The starting design is an 87-residue minibinder against an EndoU domain-containing protein from Micromonosporaceae.

Target sequence: MVRRRGGGRSGVFQPVEKWLRARLRHPRYQHVFRGHVVRKPHGLRGSGYHHRHNGWNPPGARVRRDADGMELILERNPSGTYRARVDVQAADGTWHPKDGSSTFFPDNWHPQRVENAIKDAFANRTPHPTNPRRWRGQSDGLVIEGSYDNFPTTTSWNSAWPIN

Starting design: MSIVIKNLDYDVTYVLKEDDDGNWYVKDKDEDDYEPSQLSIDEDIPYAENPGGTPLSEYEVGDIITVYYYDVEDDKLETFEFEVVEV

Computed backbone of the complex, before any changes:
Amino acid sequence: MVRRRGGGRSGVFQPVEKWLRARLRHPRYQHVFRGHVVRKPHGLRGSGYHHRHNGWNPPGARVRRDADGMELILERNPSGTYRARVDVQAADGTWHPKDGSSTFFPDNWHPQRVENAIKDAFANRTPHPTNPRRWRGQSDGLVIEGSYDNFPTTTSWNSAWPIN
Amino acid sequence: MSIVIKNLDYDVTYVLKEDDDGNWYVKDKDEDDYEPSQLSIDEDIPYAENPGGTPLSEYEVGDIITVYYYDVEDDKLETFEFEVVEV
């Protein structure tokens, strides 16, 4: 049972973390909801992390904070999407920054809504205008962009993020 | 079957190891465990795959290796240079 402070819904709502754990076995959902650390030519860097439920950073990923403790959110859109600086934790416990920023689906979306939006956008995808390794689709009021799994095969996706 | 390479612009030193099939593995100099290399010397496949091409035994100390990395999320091809510092 999930309990909310100050009231809440009856027991049809399951804990987001338990729901995500079942999905996180698949690398695409690990990438979107937790990120991972990659070895780039200039060192270890975070990759992914495109959604956090109600502003709560999950284990192993976080929106970076400045010296005053304020989250480094660079841009918010009327849709509820935003860009932020992020760090991702490696298996050894060390934290590594993502280059540039990460673009997030709205925090108030349940992760299942994120999953459904990506699947829907991918089902209606077109190739990216200038990069054949990327695709774009529309769903749930967003333009969603991503990358193909195993390009040049274009029948599966391995990452997705909103662009508006 | 391994060489040590140092990034010319960043404080990063890697060890590259080649297996019998020509696959490249990489680790940080100070670590014990290798992982499959995502360092590509081929600008046409600048992502996750074994770079192939030049056997590691053909490199010499002082050689410069140009490495390509494609960042899909930023839609950016990045280029880095390493110097072979040990063979």
């Amino acid at each position: 049972m999930v309990r909310r402070r100050g009231g809440g819904r009856s027991g049809v709502f399951q804990p987001v973390e338990k729901w995500l754990r079942a999905r996180l076995r698949h690398p695409r959902y690990q990438h979107v909801f937790r990120g991972h650390v990659v070895r780039k030519p200039h060192g270890l860097r975070g990759s992914g992390y495109h959604h956090r439920h109600n502003g709560w950073n999950p284990p192993g990923a976080r929106v970076r904070r400045d010296a005053d403790g304020m989250e480094l959110i660079l841009e918010r859109n009327p849709s509820g999407t935003y860009r932020a600086r992020v760090d991702v934790q490696a298996a050894d416990g060390t934290w590594h920054p993502k280059d540039g920023s990460s673009t997030f689906f709205p925090d108030n979306w349940h992760p299942q809504r994120v999953e459904n939006a990506i699947k829907d956008a991918f089902a209606n995808r077109t190739p990216h205008p200038t990069n054949p390794r990327r695709w774009r689709g529309q769903s749930d009021g967003l333009v969603i962009e991503g990358s193909y799994d195993n390009f040049p095969t274009t029948t599966s996706w391995n990452s997705a993020w909103p662009i508006n | 079957m391994s060489i040590v390479i140092k990034n010319l612009d960043y404080d990063v030193t890697y060890v590259l190891k080649e297996d019998d099939d020509g696959n490249w593995y990489v680790k940080d100099k100070d670590e014990d465990d290798y992982e499959p290399s995502q360092l590509s010397i081929d600008e046409d496949i600048p992502y996750a795959e074994n770079p192939g091409g030049t056997p590691l035994s053909e490199y010499e100390v002082g050689d410069i290796i140009t490495v390509y990395y494609y960042d899909v999320e930023d839609d950016k091809l990045e280029t880095f240079e390493f110097e072979v510092v040990e063979v």

The binder's strands gather around the target's R39, K40, P41 and H42, a stretch running from a strand into a loop. A second patch, binder residues 70 to 75, reaches the target's K98, N131, R134 and W161. All structures and binding outcomes here are computed predictions, not measurements.

## Step 1: positions 10, 14 and 72

The edits are Y to Q at position 10, Y to I at 14 and V to L at 72. Loop residue Y10 rests on target H42, and V72 on target R134. Y14, on strand 2, lies against target R39 and P41 and hydrogen-bonds to the K40 and G43 backbone.

This set is predicted to underperform the starting design by far. No reliable pose emerges, though losing two aromatic contacts is a plausible cause.

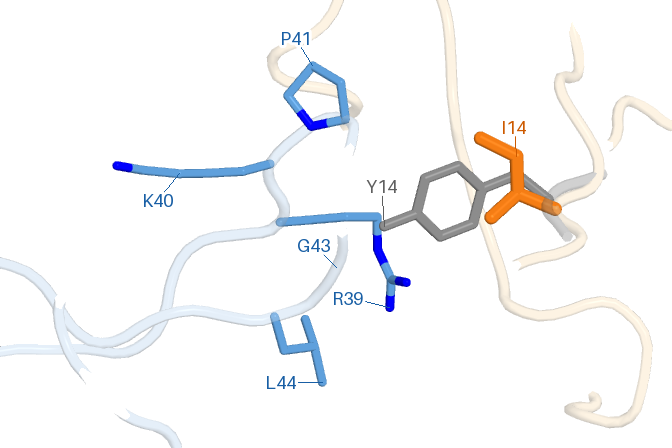
Y to I at position 14, overlaid on the earlier pose near target R39, K40 and P41, with the old side chain gray, the new one orange and target residues blue. Here and below, any dashes link polar atoms that lie close in one sampled model; the text counts only contacts that most of the models share.

## Step 2: positions 14 and 38

Y to F at position 14 removes the hydroxyl beside the target backbone. Q to M at 38 changes a loop residue with no lasting contact.

Together they are a large predicted setback, with no dependable pose. The ring survives, so the hydroxyl may matter, though M38 could contribute.

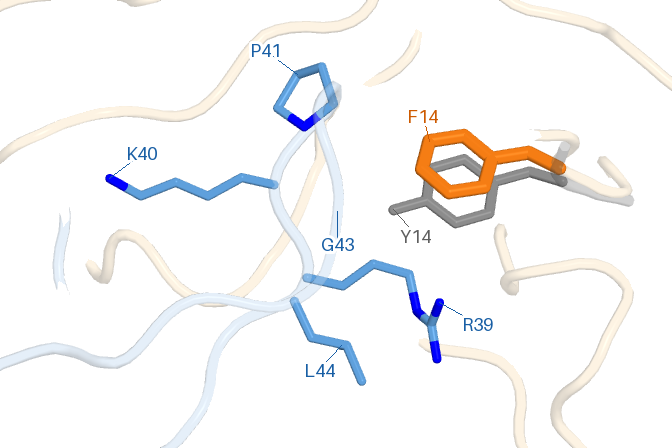
Y to F at position 14, overlaid on the earlier pose near target R39, K40 and G43.

## Step 3: positions 23, 39 and 48

The edits are N to K at position 23, L to Y at 39 and A to G at 48. Only L39, in a loop, has a steady contact, with target P41.

Think of these as a predicted upgrade; they become the working design. Y39 lies against target K40 and P41 and hydrogen-bonds to the R39 backbone, while K23 and G48 stay clear. The broader contact may help, but is not tested alone.

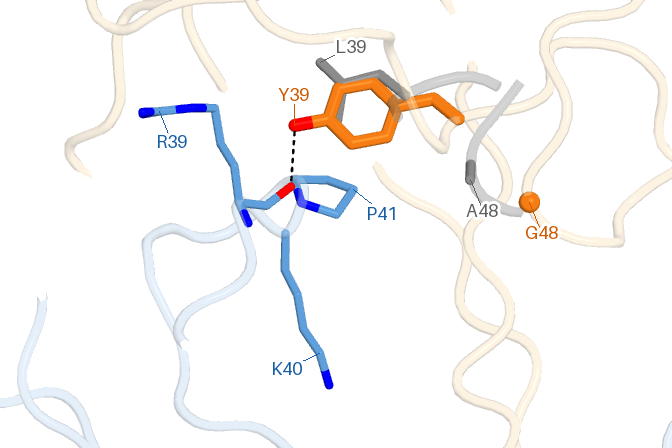
L to Y at position 39 and A to G at 48, with target R39, K40 and P41.

## Step 4: positions 7, 39 and 80

N to S at position 7, on strand 1, replaces a hydrogen-bond partner of the target's P41 backbone. Y to L at 39 undoes the new tyrosine, and F to S at 80, on strand 5, removes a ring from target P41 and H42.

The result is a probable improvement in the model, and is carried forward. S7 only grazes target P41, S80 still meets it, and L39 covers K40 and P41. Binder Y69 gains target V38, and binder E78 reaches K40 and H42. The smaller side chains may let the sheet settle differently.

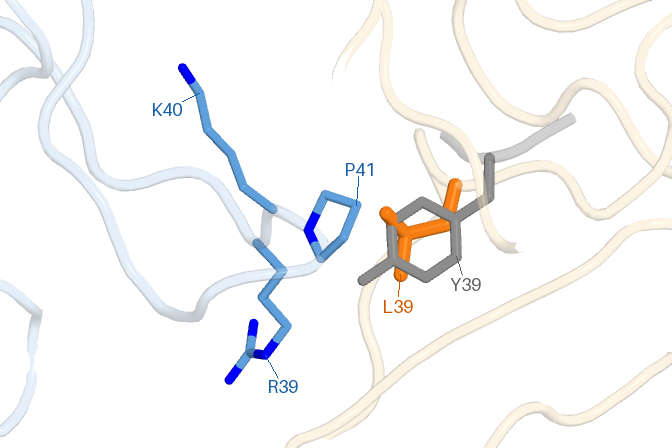
Y to L at position 39, beside target R39, K40 and P41.

## Step 5: positions 35 and 73

E to L at position 35 and E to Q at 73 neutralize two loop glutamates. E35 forms a salt bridge with target R39; E73 forms one with target K98 and rests on W161.

With these edits, predicted binding is greatly weakened and the pose is uncertain. Removing charge partners from both patches of a basic site is the likely cost.

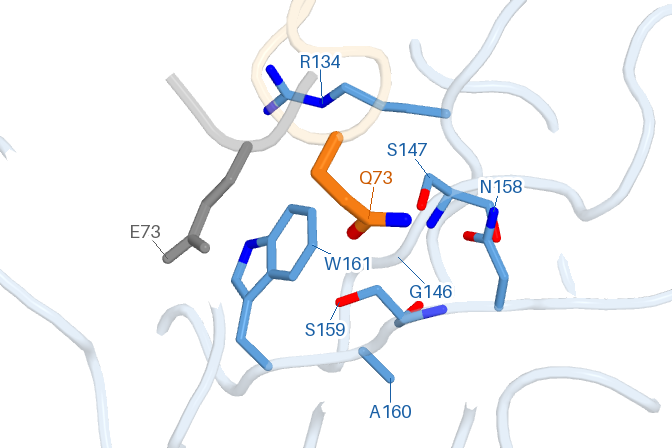
E to Q at position 73, overlaid on the earlier pose near target R134, S147 and W161.

## Step 6: positions 28, 35 and 39

The edits are D to K at position 28, E to L at 35 and L to S at 39. D28, on strand 3, skims target R39, E35 pairs with it, and L39 covers target K40 and P41.

The set is predicted to fall far below the working design, without a trustworthy pose. Target R39 would lose two nearby acids and gain a lysine, which probably disfavors docking.

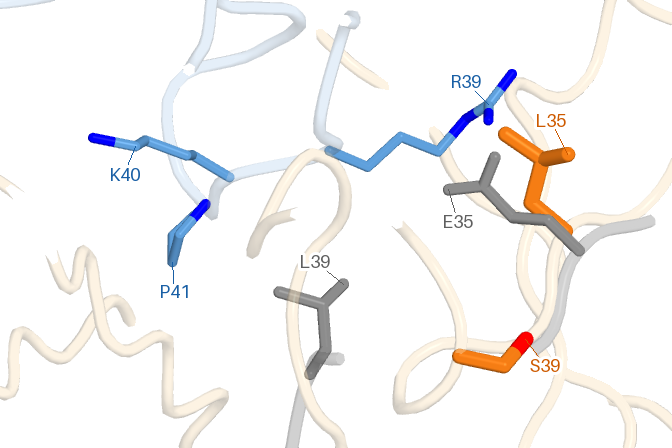
L to S at position 39 and E to L at 35, overlaid on the earlier pose near target R39, K40 and P41.

## Step 7: positions 14, 70 and 73

The edits are Y to H at position 14, Y to Q at 70 and E to S at 73. Y14 holds target R39 and K40, and E73 meets K98 and W161. Y70, on strand 4, hydrogen-bonds to target N131 and leans on R133.

This is a severe predicted setback, with no convincing pose. Both patches change, so the cause cannot be narrowed to one edit.

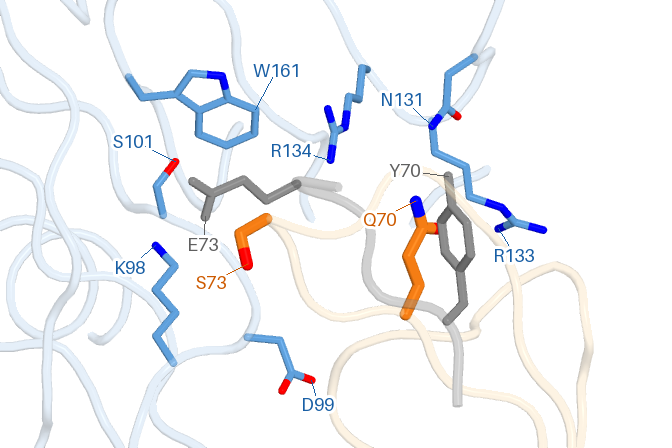
E to S at position 73 and Y to Q at 70, with target K98, N131, R133 and W161.

## Step 8: positions 31, 35 and 75

The edits are E to K at positions 31 and 35, and D to A at 75. Loop residue E31 sits near the like-charged target D92, E35 pairs with target R39, and D75, on strand 5, hydrogen-bonds to target N131.

These amount to a predicted downgrade. K31 forms a salt bridge with target D92, but K35 loses steady contact and A75 only brushes target N131 and R134. The losses seem to outweigh the new pair.

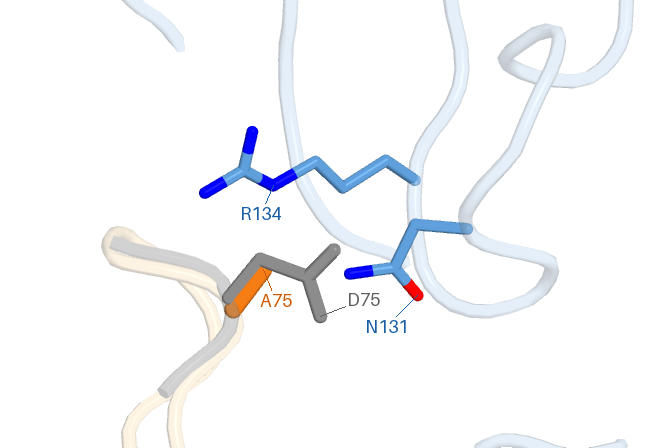
D to A at position 75, beside target N131 and R134.

## Step 9: positions 73 and 82

E to Q at position 73 removes the charge facing target K98. F to Y at 82 adds a hydroxyl to a strand 5 ring lying on target P41.

The model indicates a probable impairment. Q73 keeps target W161 and hydrogen-bonds to K98 and, through its backbone, R134; Y82 adds a bond to the target's P41 backbone. These may be poor compensation for the salt bridge.

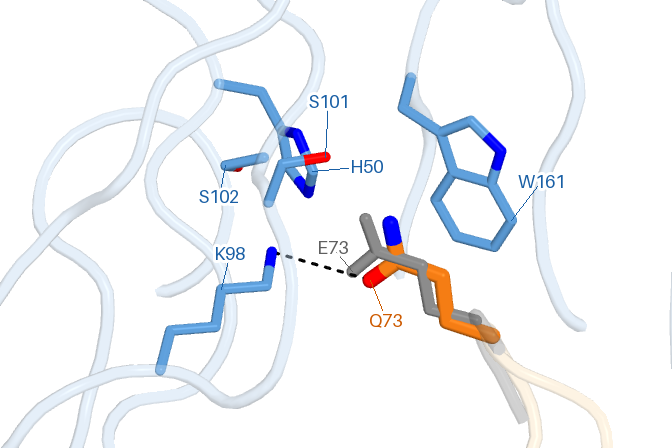
E to Q at position 73, among target H50, K98 and W161.

## Step 10: positions 12, 72 and 80

The edits are V to T at position 12, V to D at 72 and S to Y at 80. V12, on strand 2, touches target H42, and S80 touches P41. V72 sits against target R134 and S147, with a backbone hydrogen bond to R134.

Predicted binding is sharply weakened, and no pose is credible. Aspartate may be costly to bury even beside arginine, and Y80 may crowd the interface.

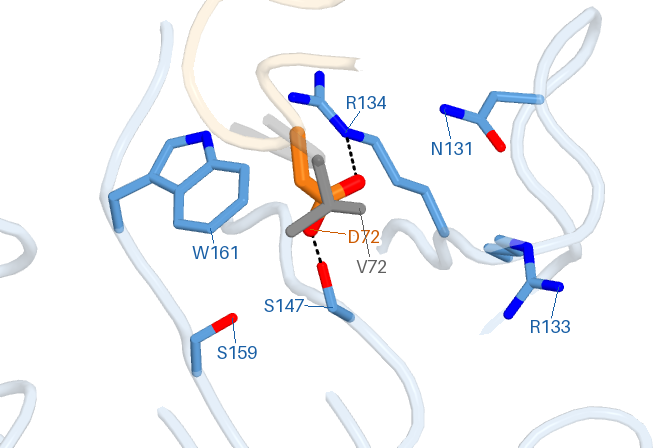
V to D at position 72, among target R133, R134 and S147.

## Step 11: positions 47, 69 and 78

The edits are Y to F at position 47, Y to H at 69 and E to R at 78. Loop residue Y47 grazes target R133, and Y69, on strand 4, spans V38, K40 and P41. E78, on strand 5, pairs with target K40, touches H42 and lies near D99.

The set is expected to trail the working design badly, and its pose is unresolved. A smaller ring at 69 and a positive charge near target K40 are both plausible liabilities.

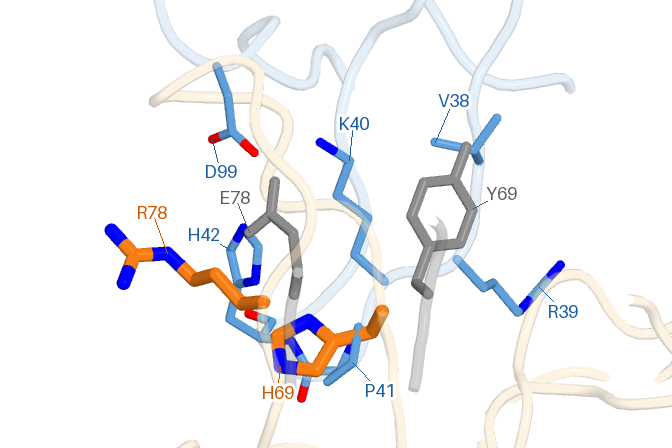
Y to H at position 69 and E to R at 78, overlaid on the earlier pose near target V38, K40, P41 and D99.

## Step 12: positions 47, 69 and 70

Three tyrosines change: Y to Q at position 47, Y to N at 69 and Y to Q at 70. Y47 and Y70 border target R133, Y70 bonds to N131, and Y69 covers V38, K40 and P41.

The combination is a major predicted setback. N69 keeps only target P41, Q47 and Q70 make glancing contacts, and binder D71 loses its salt bridge with target K40. Amides probably cannot replace the rings' broad surfaces.

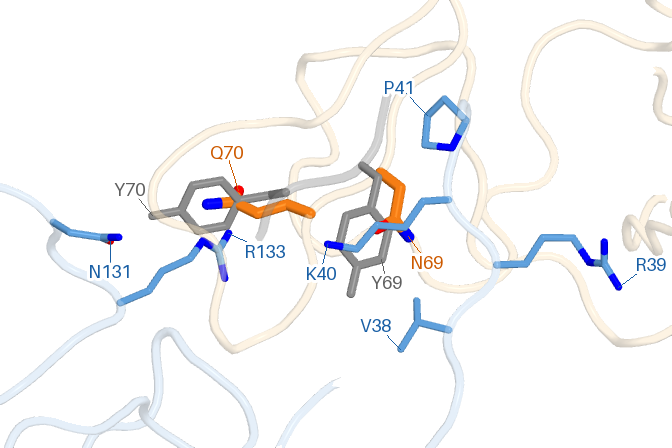
Y to N at position 69 and Y to Q at 70, with target V38, K40, P41, N131 and R133.

## Step 13: positions 14, 59 and 80

The edits are Y to H at position 14, Y to L at 59 and S to F at 80. Y14 meets target R39 and the K40 backbone, S80 meets P41, and Y59 has no stable contact.

Think of this as a steep predicted downgrade. H14 keeps target R39 but bonds to the P41 backbone instead. F80 regains target H42 while binder E78 loses it. Histidine may lack tyrosine's reach, though either other edit could be responsible.

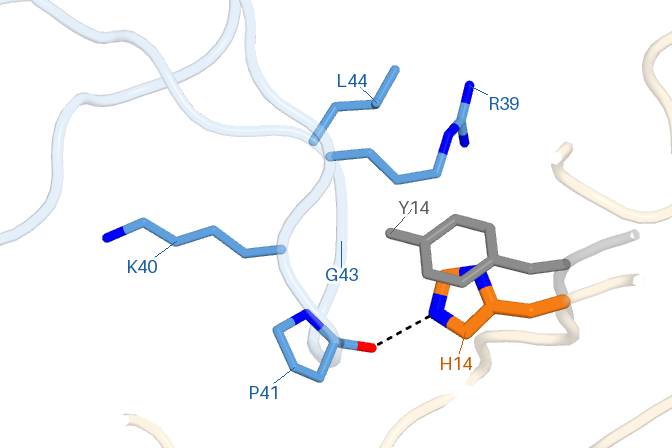
Y to H at position 14, beside target R39, K40 and P41.

## Step 14: positions 7 and 60

S to N at position 7 restores the original residue where serine only skims target P41. E to S at 60 changes a loop residue without a regular target contact.

The pair is a probable improvement by prediction, and joins the working design. N7 again hydrogen-bonds to the target's P41 backbone, and binder V67 and V72 pick up target P41 and R133, respectively. Asparagine's reach is a likely reason, although S60 may share the credit.

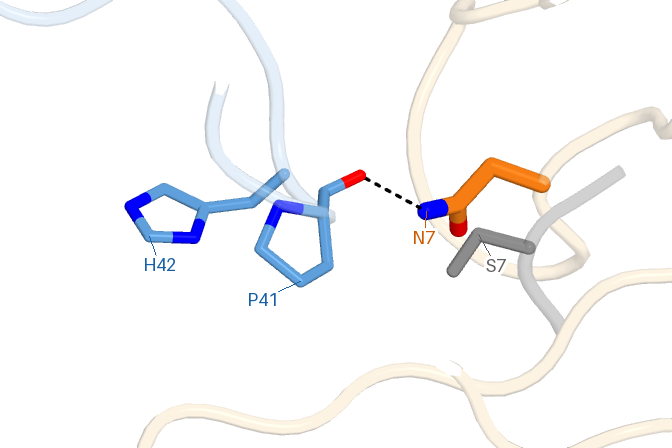
S to N at position 7, beside target P41 and H42.

## Step 15: position 78

E to Y at position 78 replaces a glutamate that pairs with target K40 but sits close to the acidic D99.

With this edit, predicted binding is improved, and it is kept. Y78 lies against target H42 and D99. Added surface and relief of charge repulsion apparently outweigh the lost salt bridge, and binder D71 still partners target K40.

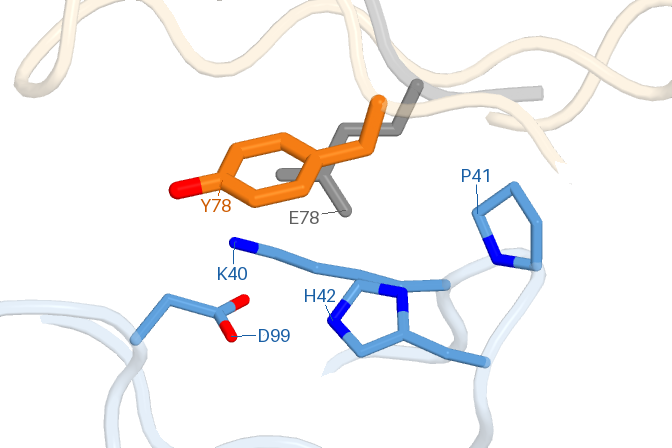
E to Y at position 78, among target K40, H42 and D99.

## Step 16: position 69

Y to R at position 69 replaces the ring spanning target V38, K40 and P41.

This edit is predicted to underperform the working design by a wide margin. R69 retains only target P41, and binder F82 loses that proline. Together with the histidine and asparagine variants, this suggests that the site needs tyrosine's broad ring.

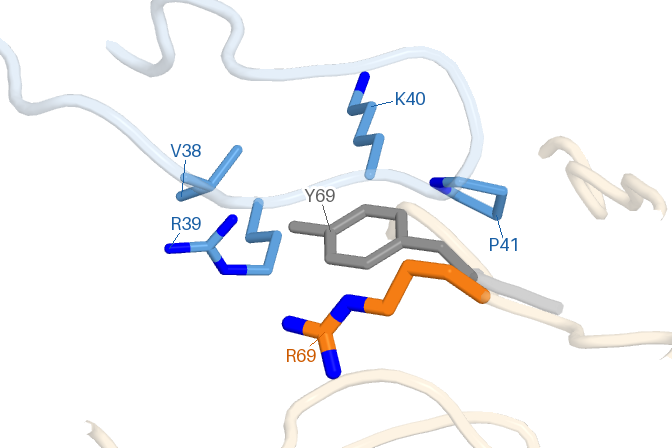
Y to R at position 69, beside target V38, K40 and P41.

## Step 17: positions 35 and 39

E to F at position 35 removes a salt bridge to target R39. L to Q at 39 puts an amide where leucine covers target K40 and P41.

The pair is a large predicted setback. F35 rests on target R39, while Q39 hardly reaches the target. Lost charge pairing and lost nonpolar cover may both count.

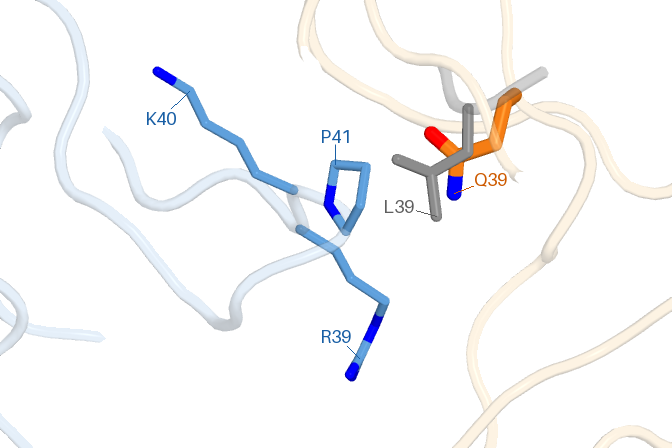
L to Q at position 39, beside target R39, K40 and P41.

## Step 18: position 80

S to P at position 80 alters the strand 5 residue touching target P41.

Consider this a heavy predicted downgrade. P80 still touches target P41, but binder Y78 loses target D99. The contacts explain little; proline lacks a backbone NH and may distort the strand.

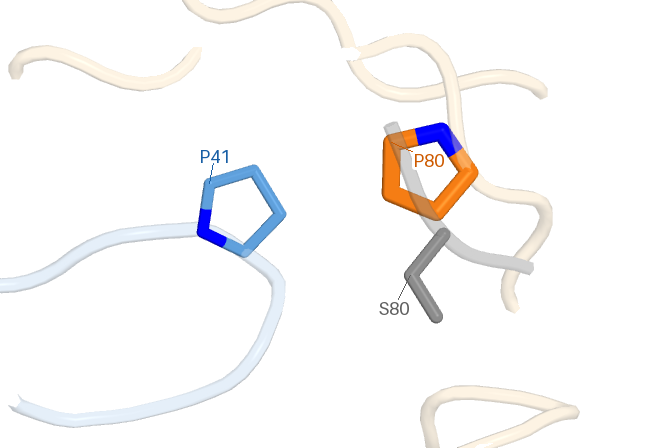
S to P at position 80, beside target P41.

## What the target wants

The best design comes from step 15 and is predicted to bind far better than the start. It carries N to K at position 23, A to G at 48, E to S at 60, E to Y at 78 and F to S at 80.

Final design: MSIVIKNLDYDVTYVLKEDDDGKWYVKDKDEDDYEPSQLSIDEDIPYGENPGGTPLSEYSVGDIITVYYYDVEDDKLYTSEFEVVEV

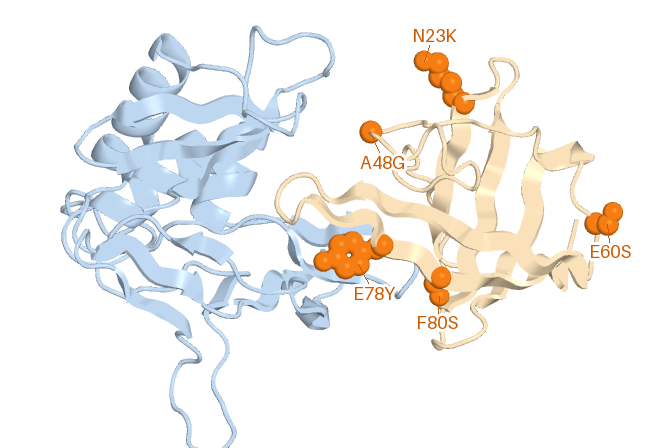
The final complex, with the target pale blue, the binder pale orange and side chains differing from the start as orange spheres.

The predictions favor surrounding the target's V38 to H42 stretch with uncharged surface. The firmest evidence is for tyrosine at binder positions 69 and 78, each tested by a single edit. Grouped edits also support Y14 and N7 for hydrogen bonds to the target backbone, leucine or tyrosine at 39, and a small serine at 80.

Around that core, they favor binder E35 facing target R39 and binder E73 facing target K98. Binder D71 pairs with target K40 but is never varied. Binder Y70, V72 and D75 hold the target's N131 to R134 patch, though their separate contributions are unresolved.

The predictions disfavor arginine at 69, proline at 80, and combinations that strip the acids from 35 or 73, replace Y14, or put polar serine or glutamine at 39. Acids seem most useful where they meet a basic target residue without also approaching an acidic one.